User: The target is the CRM domain-containing protein from Thermofilaceae, and the binder is a nanobody. Residues are numbered sequentially along each chain as shown.

Target: MRGGSRLRKLLRLPQGFITARTTSQTMSSSVFQRKDVPVVNVGKKGLDEGVIEEINNILESRGIVKVKLLKNFRETYGLSPEEVAVIISQRLGAEILGVRGFVIAFRKRRAA

Starting nanobody: QVQLVESGGGLVQAGGSLRLSCAASGRTVSGYPMGWFRQAPGKEREFVAVVNPSGSSTDYAHSVKGRFTISRDNAKNTVYLQMNSLKPEDTAVYYCAVLSVLRGVDDPLYWGQGTQVTVSS

Co-folded model of the target and the binder:
Amino acid sequence: MRGGSRLRKLLRLPQGFITARTTSQTMSSSVFQRKDVPVVNVGKKGLDEGVIEEINNILESRGIVKVKLLKNFRETYGLSPEEVAVIISQRLGAEILGVRGFVIAFRKRRAA
Amino acid sequence: QVQLVESGGGLVQAGGSLRLSCAASGRTVSGYPMGWFRQAPGKEREFVAVVNPSGSSTDYAHSVKGRFTISRDNAKNTVYLQMNSLKPEDTAVYYCAVLSVLRGVDDPLYWGQGTQVTVSS
């Protein structure tokens, strides 16, 4: 990936993402088929403060959210869904449930 | 800090062509999307074109699609705008910009100083 130097910090995924691979994969499949999970569409605004706040508000109120990367987002920023997932997870402390196509699922991190 | 210096503007007849260049200095911009914007007298600045960090994908304002081509040469830390089939309504100051996914297309991190393009009838 050409963005290696800029994205090297982002490629160190949270251990929870890696260590929960089997359970997360099963839950990820289920979450992508559920129609009751809110979806935030992300376009040319990118991951600006407003978009991040919308995602966070849904995570706080509903515990779960899907983020859909629109064509104009993908064409403008050149980030993979996996890279975007890491950015959002790091910004919000959210758990990545998985990626399907250009849709990323997150849930609110459980309190200790 | 990044400095962006546009060049290649000038006076051209309608139907003509110009190629704008934007040289970046102070830091490498190869990891960022780059854009061109323009501002005509008495109008708000408007989006013209964007190229992703690798240069593999582009997008354009409807008014310039098919006539303008954005490109970049990351080895030279430079972005270009090839403008063909120019019209009087393309007359504006053209600005290069460094973009960020964290701010969106309409909130660039850095702006150039601008270069004037004037298209006469």

All structures and binding effects discussed here are computed from models, and no experiment has yet tested them. The first mutant carries S57->N, in the binder's CDR2. Does this substitution raise, lower, or preserve predicted binding to the target?

Reply: It lowers it, by a plain margin in the predictions, so the starting design remains the current lead. In the lead, the side chain of S57 hydrogen-bonds to the backbone of the target's E75 and also rests against that residue. N57 keeps the contact with E75 but loses the hydrogen bond. Asparagine is polar too, so the likely problem is its larger size, which may not suit the spot where serine makes that bond.

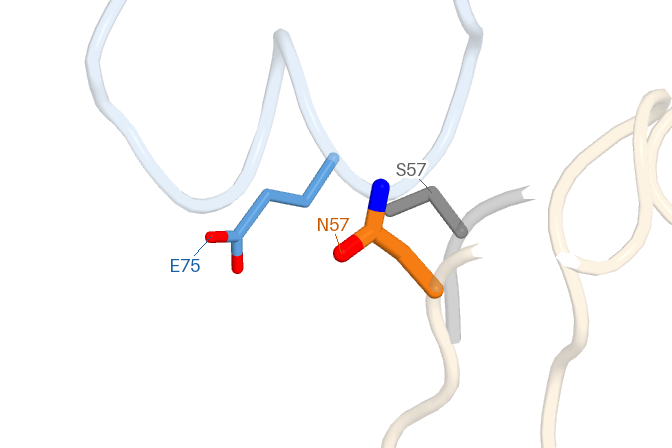
Close-up of S57->N beside the target's E75, with the old side chain in gray, the new one in orange and the target residue in blue. Dashes in these pictures mark polar contacts in a single prediction; the discussion ignores those that don't recur across predictions.

User: Now CDR3 of the current lead, with G104->L. Which direction does the predicted affinity move?

Reply: Downward, and by a large amount; the lead is unchanged. G104 sits close to K44, K45, G46 and Y77 of the target, touching them only lightly. With L104, the model no longer settles on a trustworthy placement of the binder, so there are no new contacts to read. A reasonable inference is that glycine, having no side chain, fits where leucine's bulk does not.

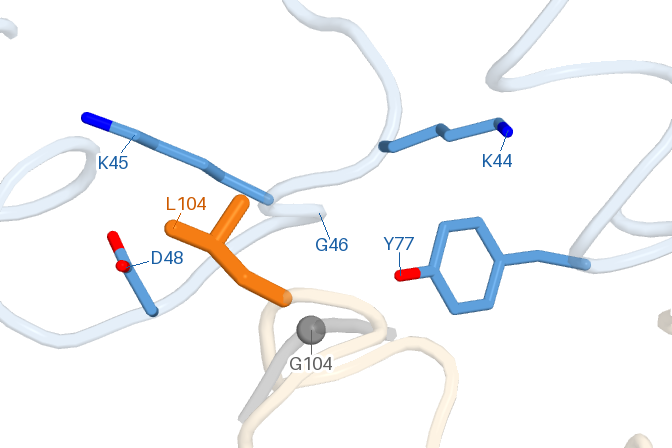
Close-up of G104->L, with the variant laid onto the earlier design's pose, near the target's K44, K45, G46, D48 and Y77.

User: Back in CDR2, the next mutant has N52->S. Does it reduce the binder's predicted affinity?

Reply: No, it leaves it about as it was, and the current lead is kept. N52 makes only light contact with the target's E75, T76, Y77 and G78. S52 makes similarly light contact with E75, T76 and G78, without reaching Y77. Both side chains are small and polar, and neither contributes much here, which probably explains the flat result.

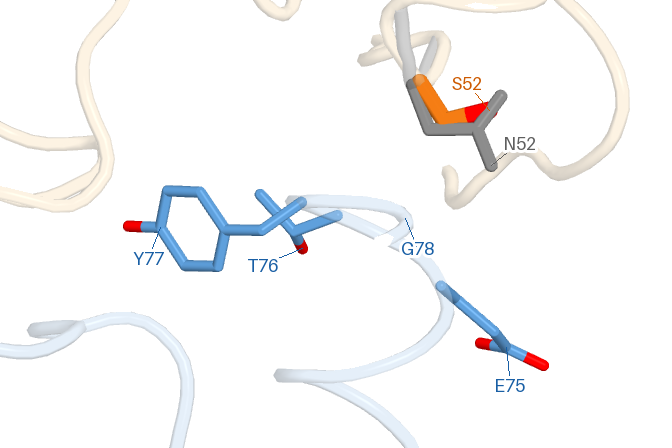
Close-up of N52->S, with the old binder laid onto the new pose, near the target's E75, T76, Y77 and G78.

User: In CDR1, P33->A trims a proline to alanine. What does that do to the predicted interaction?

Reply: It loosens the interaction severely, and the lead stays in place. P33 lies against the aromatic ring of the target's Y77. The A33 mutant has no pose the model trusts. Alanine is smaller and offers less nonpolar surface to the tyrosine, so lost packing is the likeliest reason.

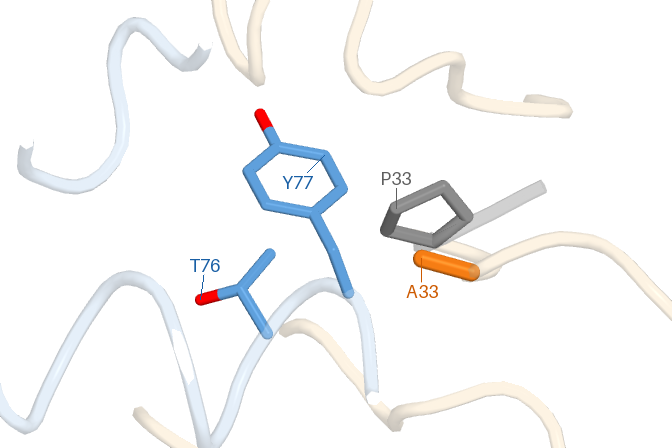
Close-up of P33->A near the target's T76 and Y77.

User: Position 52 again, this time with an aromatic: N52->Y on the current lead. Does predicted binding rise, fall, or hold?

Reply: It falls sharply, so N52 stays. The light contacts that N52 makes with E75, T76, Y77 and G78 are not replaced by anything readable, because the Y52 mutant gives no dependable pose. Serine was tolerated at this position, and tyrosine is far larger, so size is the probable obstacle.

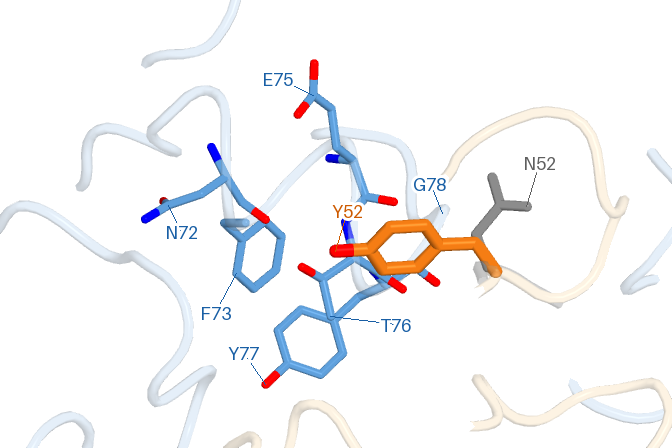
Close-up of N52->Y, with the variant laid onto the earlier design's pose, near the target's N72, F73, E75, T76, Y77 and G78.

User: And G104->W in CDR3, which puts a large aromatic beside the target's lysines and Y77. Which way does the predicted affinity go?

Reply: Down, again by a wide margin, with the lead unchanged. G104 only grazes K44, K45, G46 and Y77, and W104 leaves the model without a reliable arrangement. Tryptophan could in principle stack on a tyrosine or a lysine, but as with leucine, the spot seems to lack room for a big side chain.

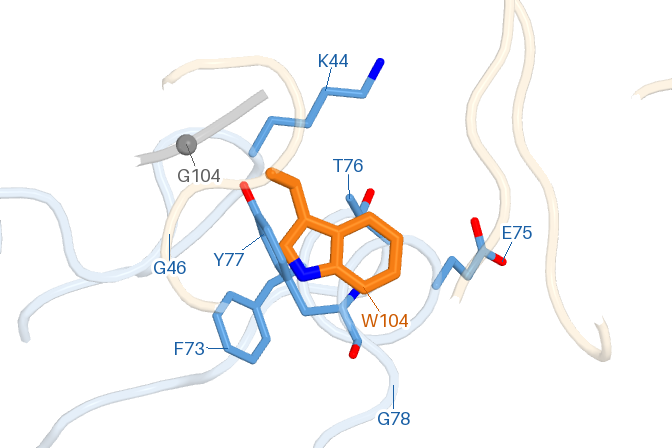
Close-up of G104->W, with the variant laid onto the earlier design's pose, near the target's K44, G46, F73, E75, T76, Y77 and G78.

User: Two residues earlier in CDR3, L102->M exchanges one nonpolar side chain for another. Does it reduce the predicted affinity?

Reply: No, it raises it, by a plain margin, and this mutant becomes the current lead. L102 has only light contact with the target's L47, D48, E49 and I87. M102 packs firmly against L47. Methionine's side chain is longer and more flexible, which may let it cover that nonpolar leucine better.

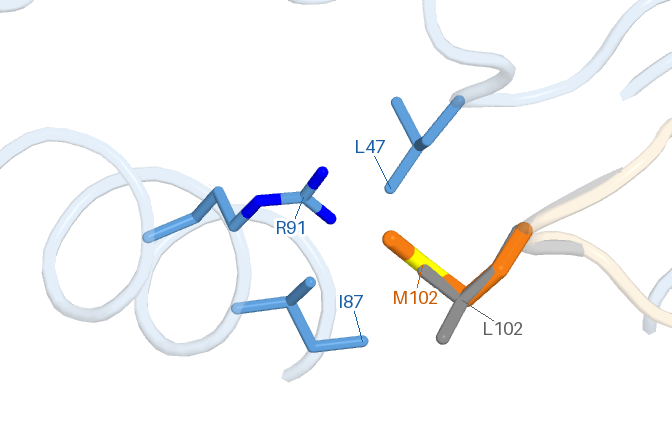
Close-up of L102->M near the target's L47, I87 and R91.

User: With M102 carried forward, N52->S can be asked again in the new background. What does it do to the predicted interaction?

Reply: Nothing notable; the interaction holds, and the lead keeps N52. Here N52 lightly touches E75 and T76, while S52 lightly touches E75, T76 and G78. As before, one small polar residue stands in for another at a position that carries little of the contact.

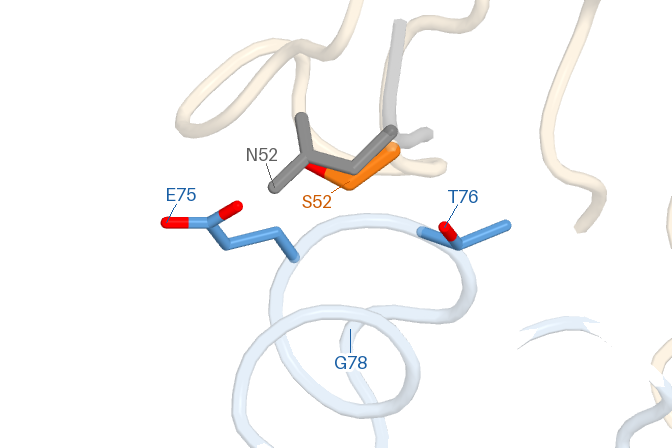
Close-up of N52->S in the M102 background, near the target's E75, T76 and G78.

User: S57->N can be repeated on this lead too. Is predicted binding raised, lowered, or preserved?

Reply: Lowered, plainly, so S57 stays. The contacts change as they did in the starting design: S57 hydrogen-bonds to the backbone of E75 and packs on that residue, while N57 only packs. The lost hydrogen bond remains the likeliest cause.

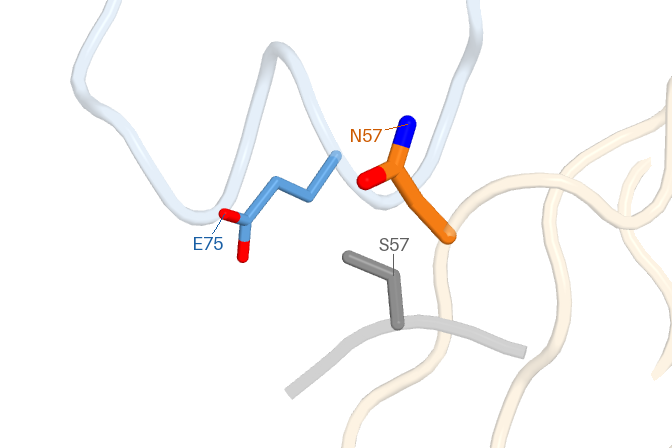
Close-up of S57->N in the M102 background, near the target's E75.

User: Next is V105->D in CDR3, which places a negative charge near the target's K44. Where does the predicted affinity move?

Reply: Downward, and far; the lead is unchanged. V105 pairs with K44 backbone to backbone, its own backbone also hydrogen-bonds to Y77, and its side chain packs on K44. The D105 mutant has no pose worth trusting. Opposite charges attract, but that evidently does not rescue the model here. Aspartate probably gives up the nonpolar packing that valine supplies.

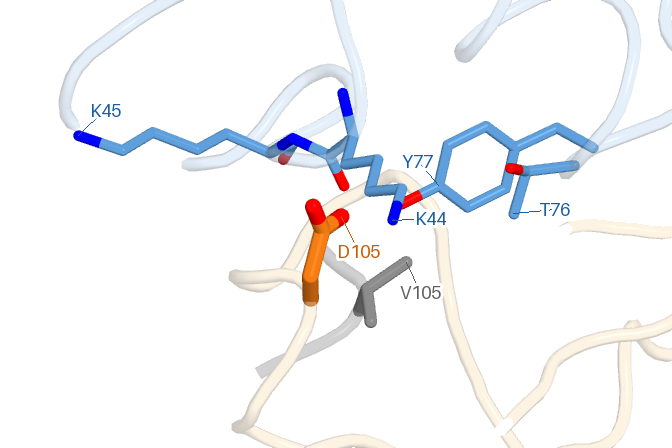
Close-up of V105->D, with the variant laid onto the earlier design's pose, near the target's K44, K45, T76 and Y77.

User: At position 52, N52->L tries a nonpolar side chain of middling size. Does it reduce the predicted affinity?

Reply: Yes, it reduces it greatly, and N52 is kept. N52 touches E75 and T76 lightly, and with L52 the model finds no convincing pose. Leucine is bulkier than serine and lacks its polarity, so either property could be at fault.

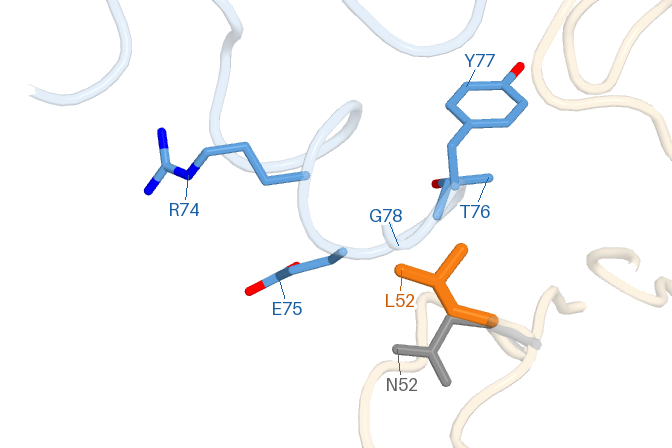
Close-up of N52->L, with the variant laid onto the earlier design's pose, near the target's R74, E75, T76, Y77 and G78.

User: Also in CDR2, V50->L lengthens a nonpolar side chain facing the target's T76. What happens to the predicted interaction?

Reply: It tightens, by a plain margin, and this mutant is the new current lead, carrying both M102 and L50. V50 already packs on T76, and L50 does the same. The visible gain is next door: the side chain of N52 now hydrogen-bonds to the backbone of E75. The slightly larger leucine may favor an arrangement that allows this bond, though the contacts alone cannot prove it.

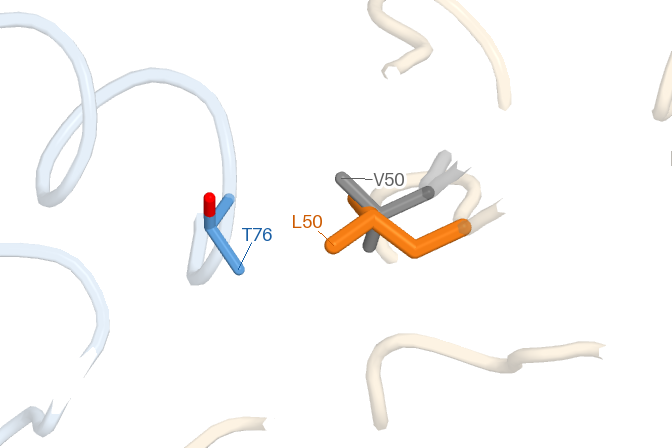
Close-up of V50->L near the target's T76.

User: On that lead, G104->V offers a smaller side chain than leucine or tryptophan. Does it raise, lower, or preserve predicted binding?

Reply: It lowers it drastically, so G104 remains. The glycine's light contacts with K44, K45, G46 and Y77 give way to a model with no credible pose. Even valine's modest bulk appears to be too much here.

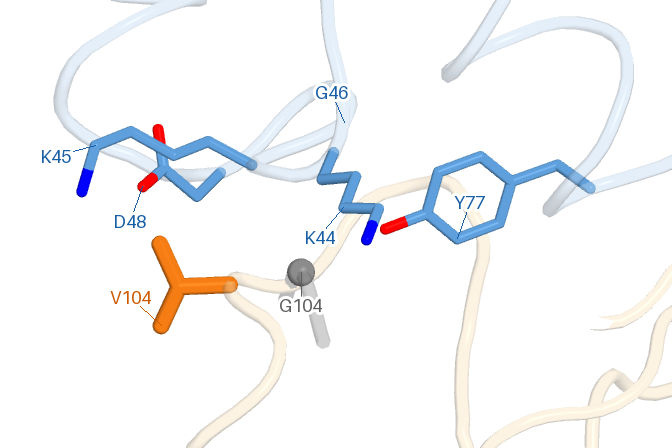
Close-up of G104->V, with the variant laid onto the earlier design's pose, near the target's K44, K45, G46, D48 and Y77.

User: S57->N comes up once more, now with L50 in place. Which direction does the predicted affinity take?

Reply: Nowhere; it stays about put, and the lead keeps S57. In this background, S57 packs on E75 but no longer hydrogen-bonds to its backbone. N57 packs on E75 as well. With no hydrogen bond left to lose, the substitution probably costs little.

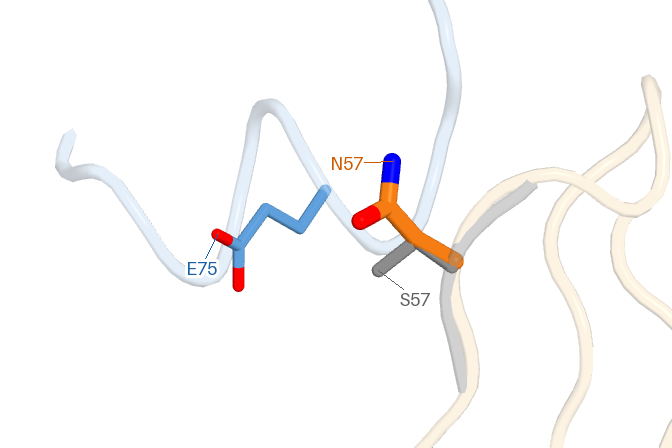
Close-up of S57->N in the background carrying M102 and L50, near the target's E75.

User: P53->I in CDR2 replaces a proline that packs on the target's Y77. Does it reduce the predicted affinity?

Reply: Yes, by a large amount, so P53 is retained. I53 has only light contact with Y77 and G78, and in CDR1, P33 loses its packing on T76. Isoleucine is nonpolar too, so greasiness alone is not enough; its different shape seems to fit the tyrosine less well.

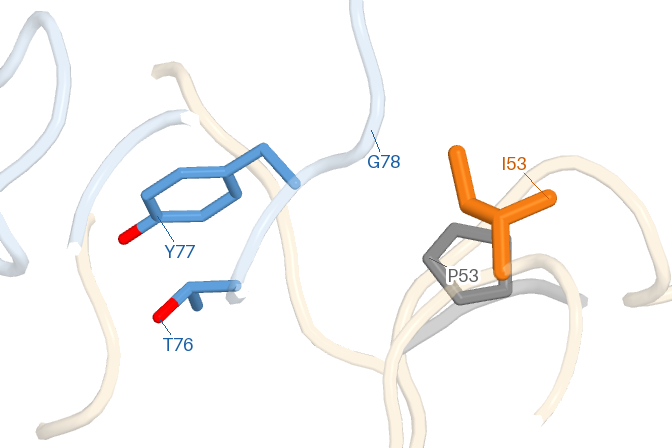
Close-up of P53->I near the target's T76, Y77 and G78.

User: S100->R in CDR3 brings a long, positively charged side chain near Y77. What does it do to the predicted interaction?

Reply: It loosens it badly, and the lead stands. S100 touches Y77 only lightly, and the R100 mutant yields no reliable pose. Arginine adds both bulk and charge where a small side chain sat, and this one substitution cannot say which matters more.

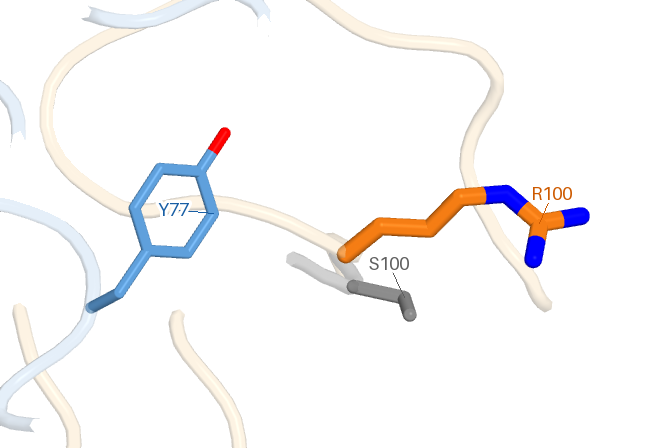
Close-up of S100->R, with the variant laid onto the earlier design's pose, near the target's Y77.

User: Which design is the overall best, and what does this target want from a binder?

Reply: The best is the starting nanobody with L102->M and V50->L, predicted to bind far better than the start.

Final nanobody: QVQLVESGGGLVQAGGSLRLSCAASGRTVSGYPMGWFRQAPGKEREFVALVNPSGSSTDYAHSVKGRFTISRDNAKNTVYLQMNSLKPEDTAVYYCAVLSVMRGVDDPLYWGQGTQVTVSS

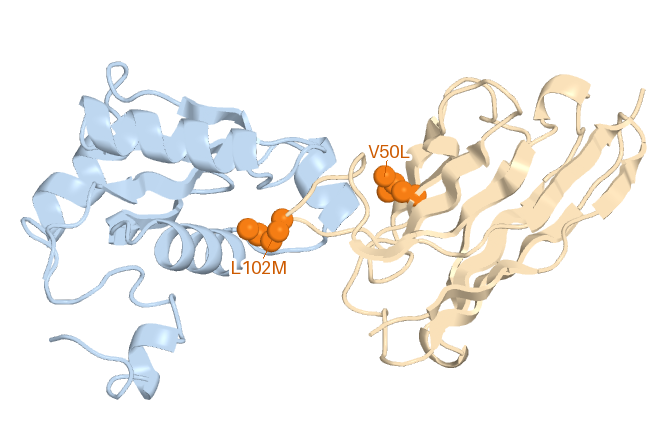
The whole final complex, with the target in pale blue, the binder in pale orange, and the side chains that differ from the start, L50 and M102, as orange spheres.

The predictions favor a nonpolar surface around the target's Y77 and T76. P33 and P53 both pack there, and neither alanine at 33 nor isoleucine at 53 replaces its proline. At 50, leucine is favored over valine. Position 102 wants a long, flexible nonpolar side chain: methionine packs on L47 and, in the final model, on I87.

Near E75, small polar residues suit the binder. N52 hydrogen-bonds to E75's backbone in the final model. Serine matched it earlier, but was not retried after that bond appeared, while tyrosine and leucine failed. S57 is favored over asparagine when it makes its own bond to E75, and is roughly interchangeable with it otherwise.

In CDR3, V101 and V105 pair with the backbones of L47 and K44. Aspartate at 105 is disfavored, despite the nearby lysine. D59 forms a salt bridge with K44, and V101 also packs on L47, F73, Y77 and L79; neither position was varied, so their importance is inferred from contacts alone. Finally, avoid any side chain tried at G104, whether valine, leucine or tryptophan, and avoid arginine at S100.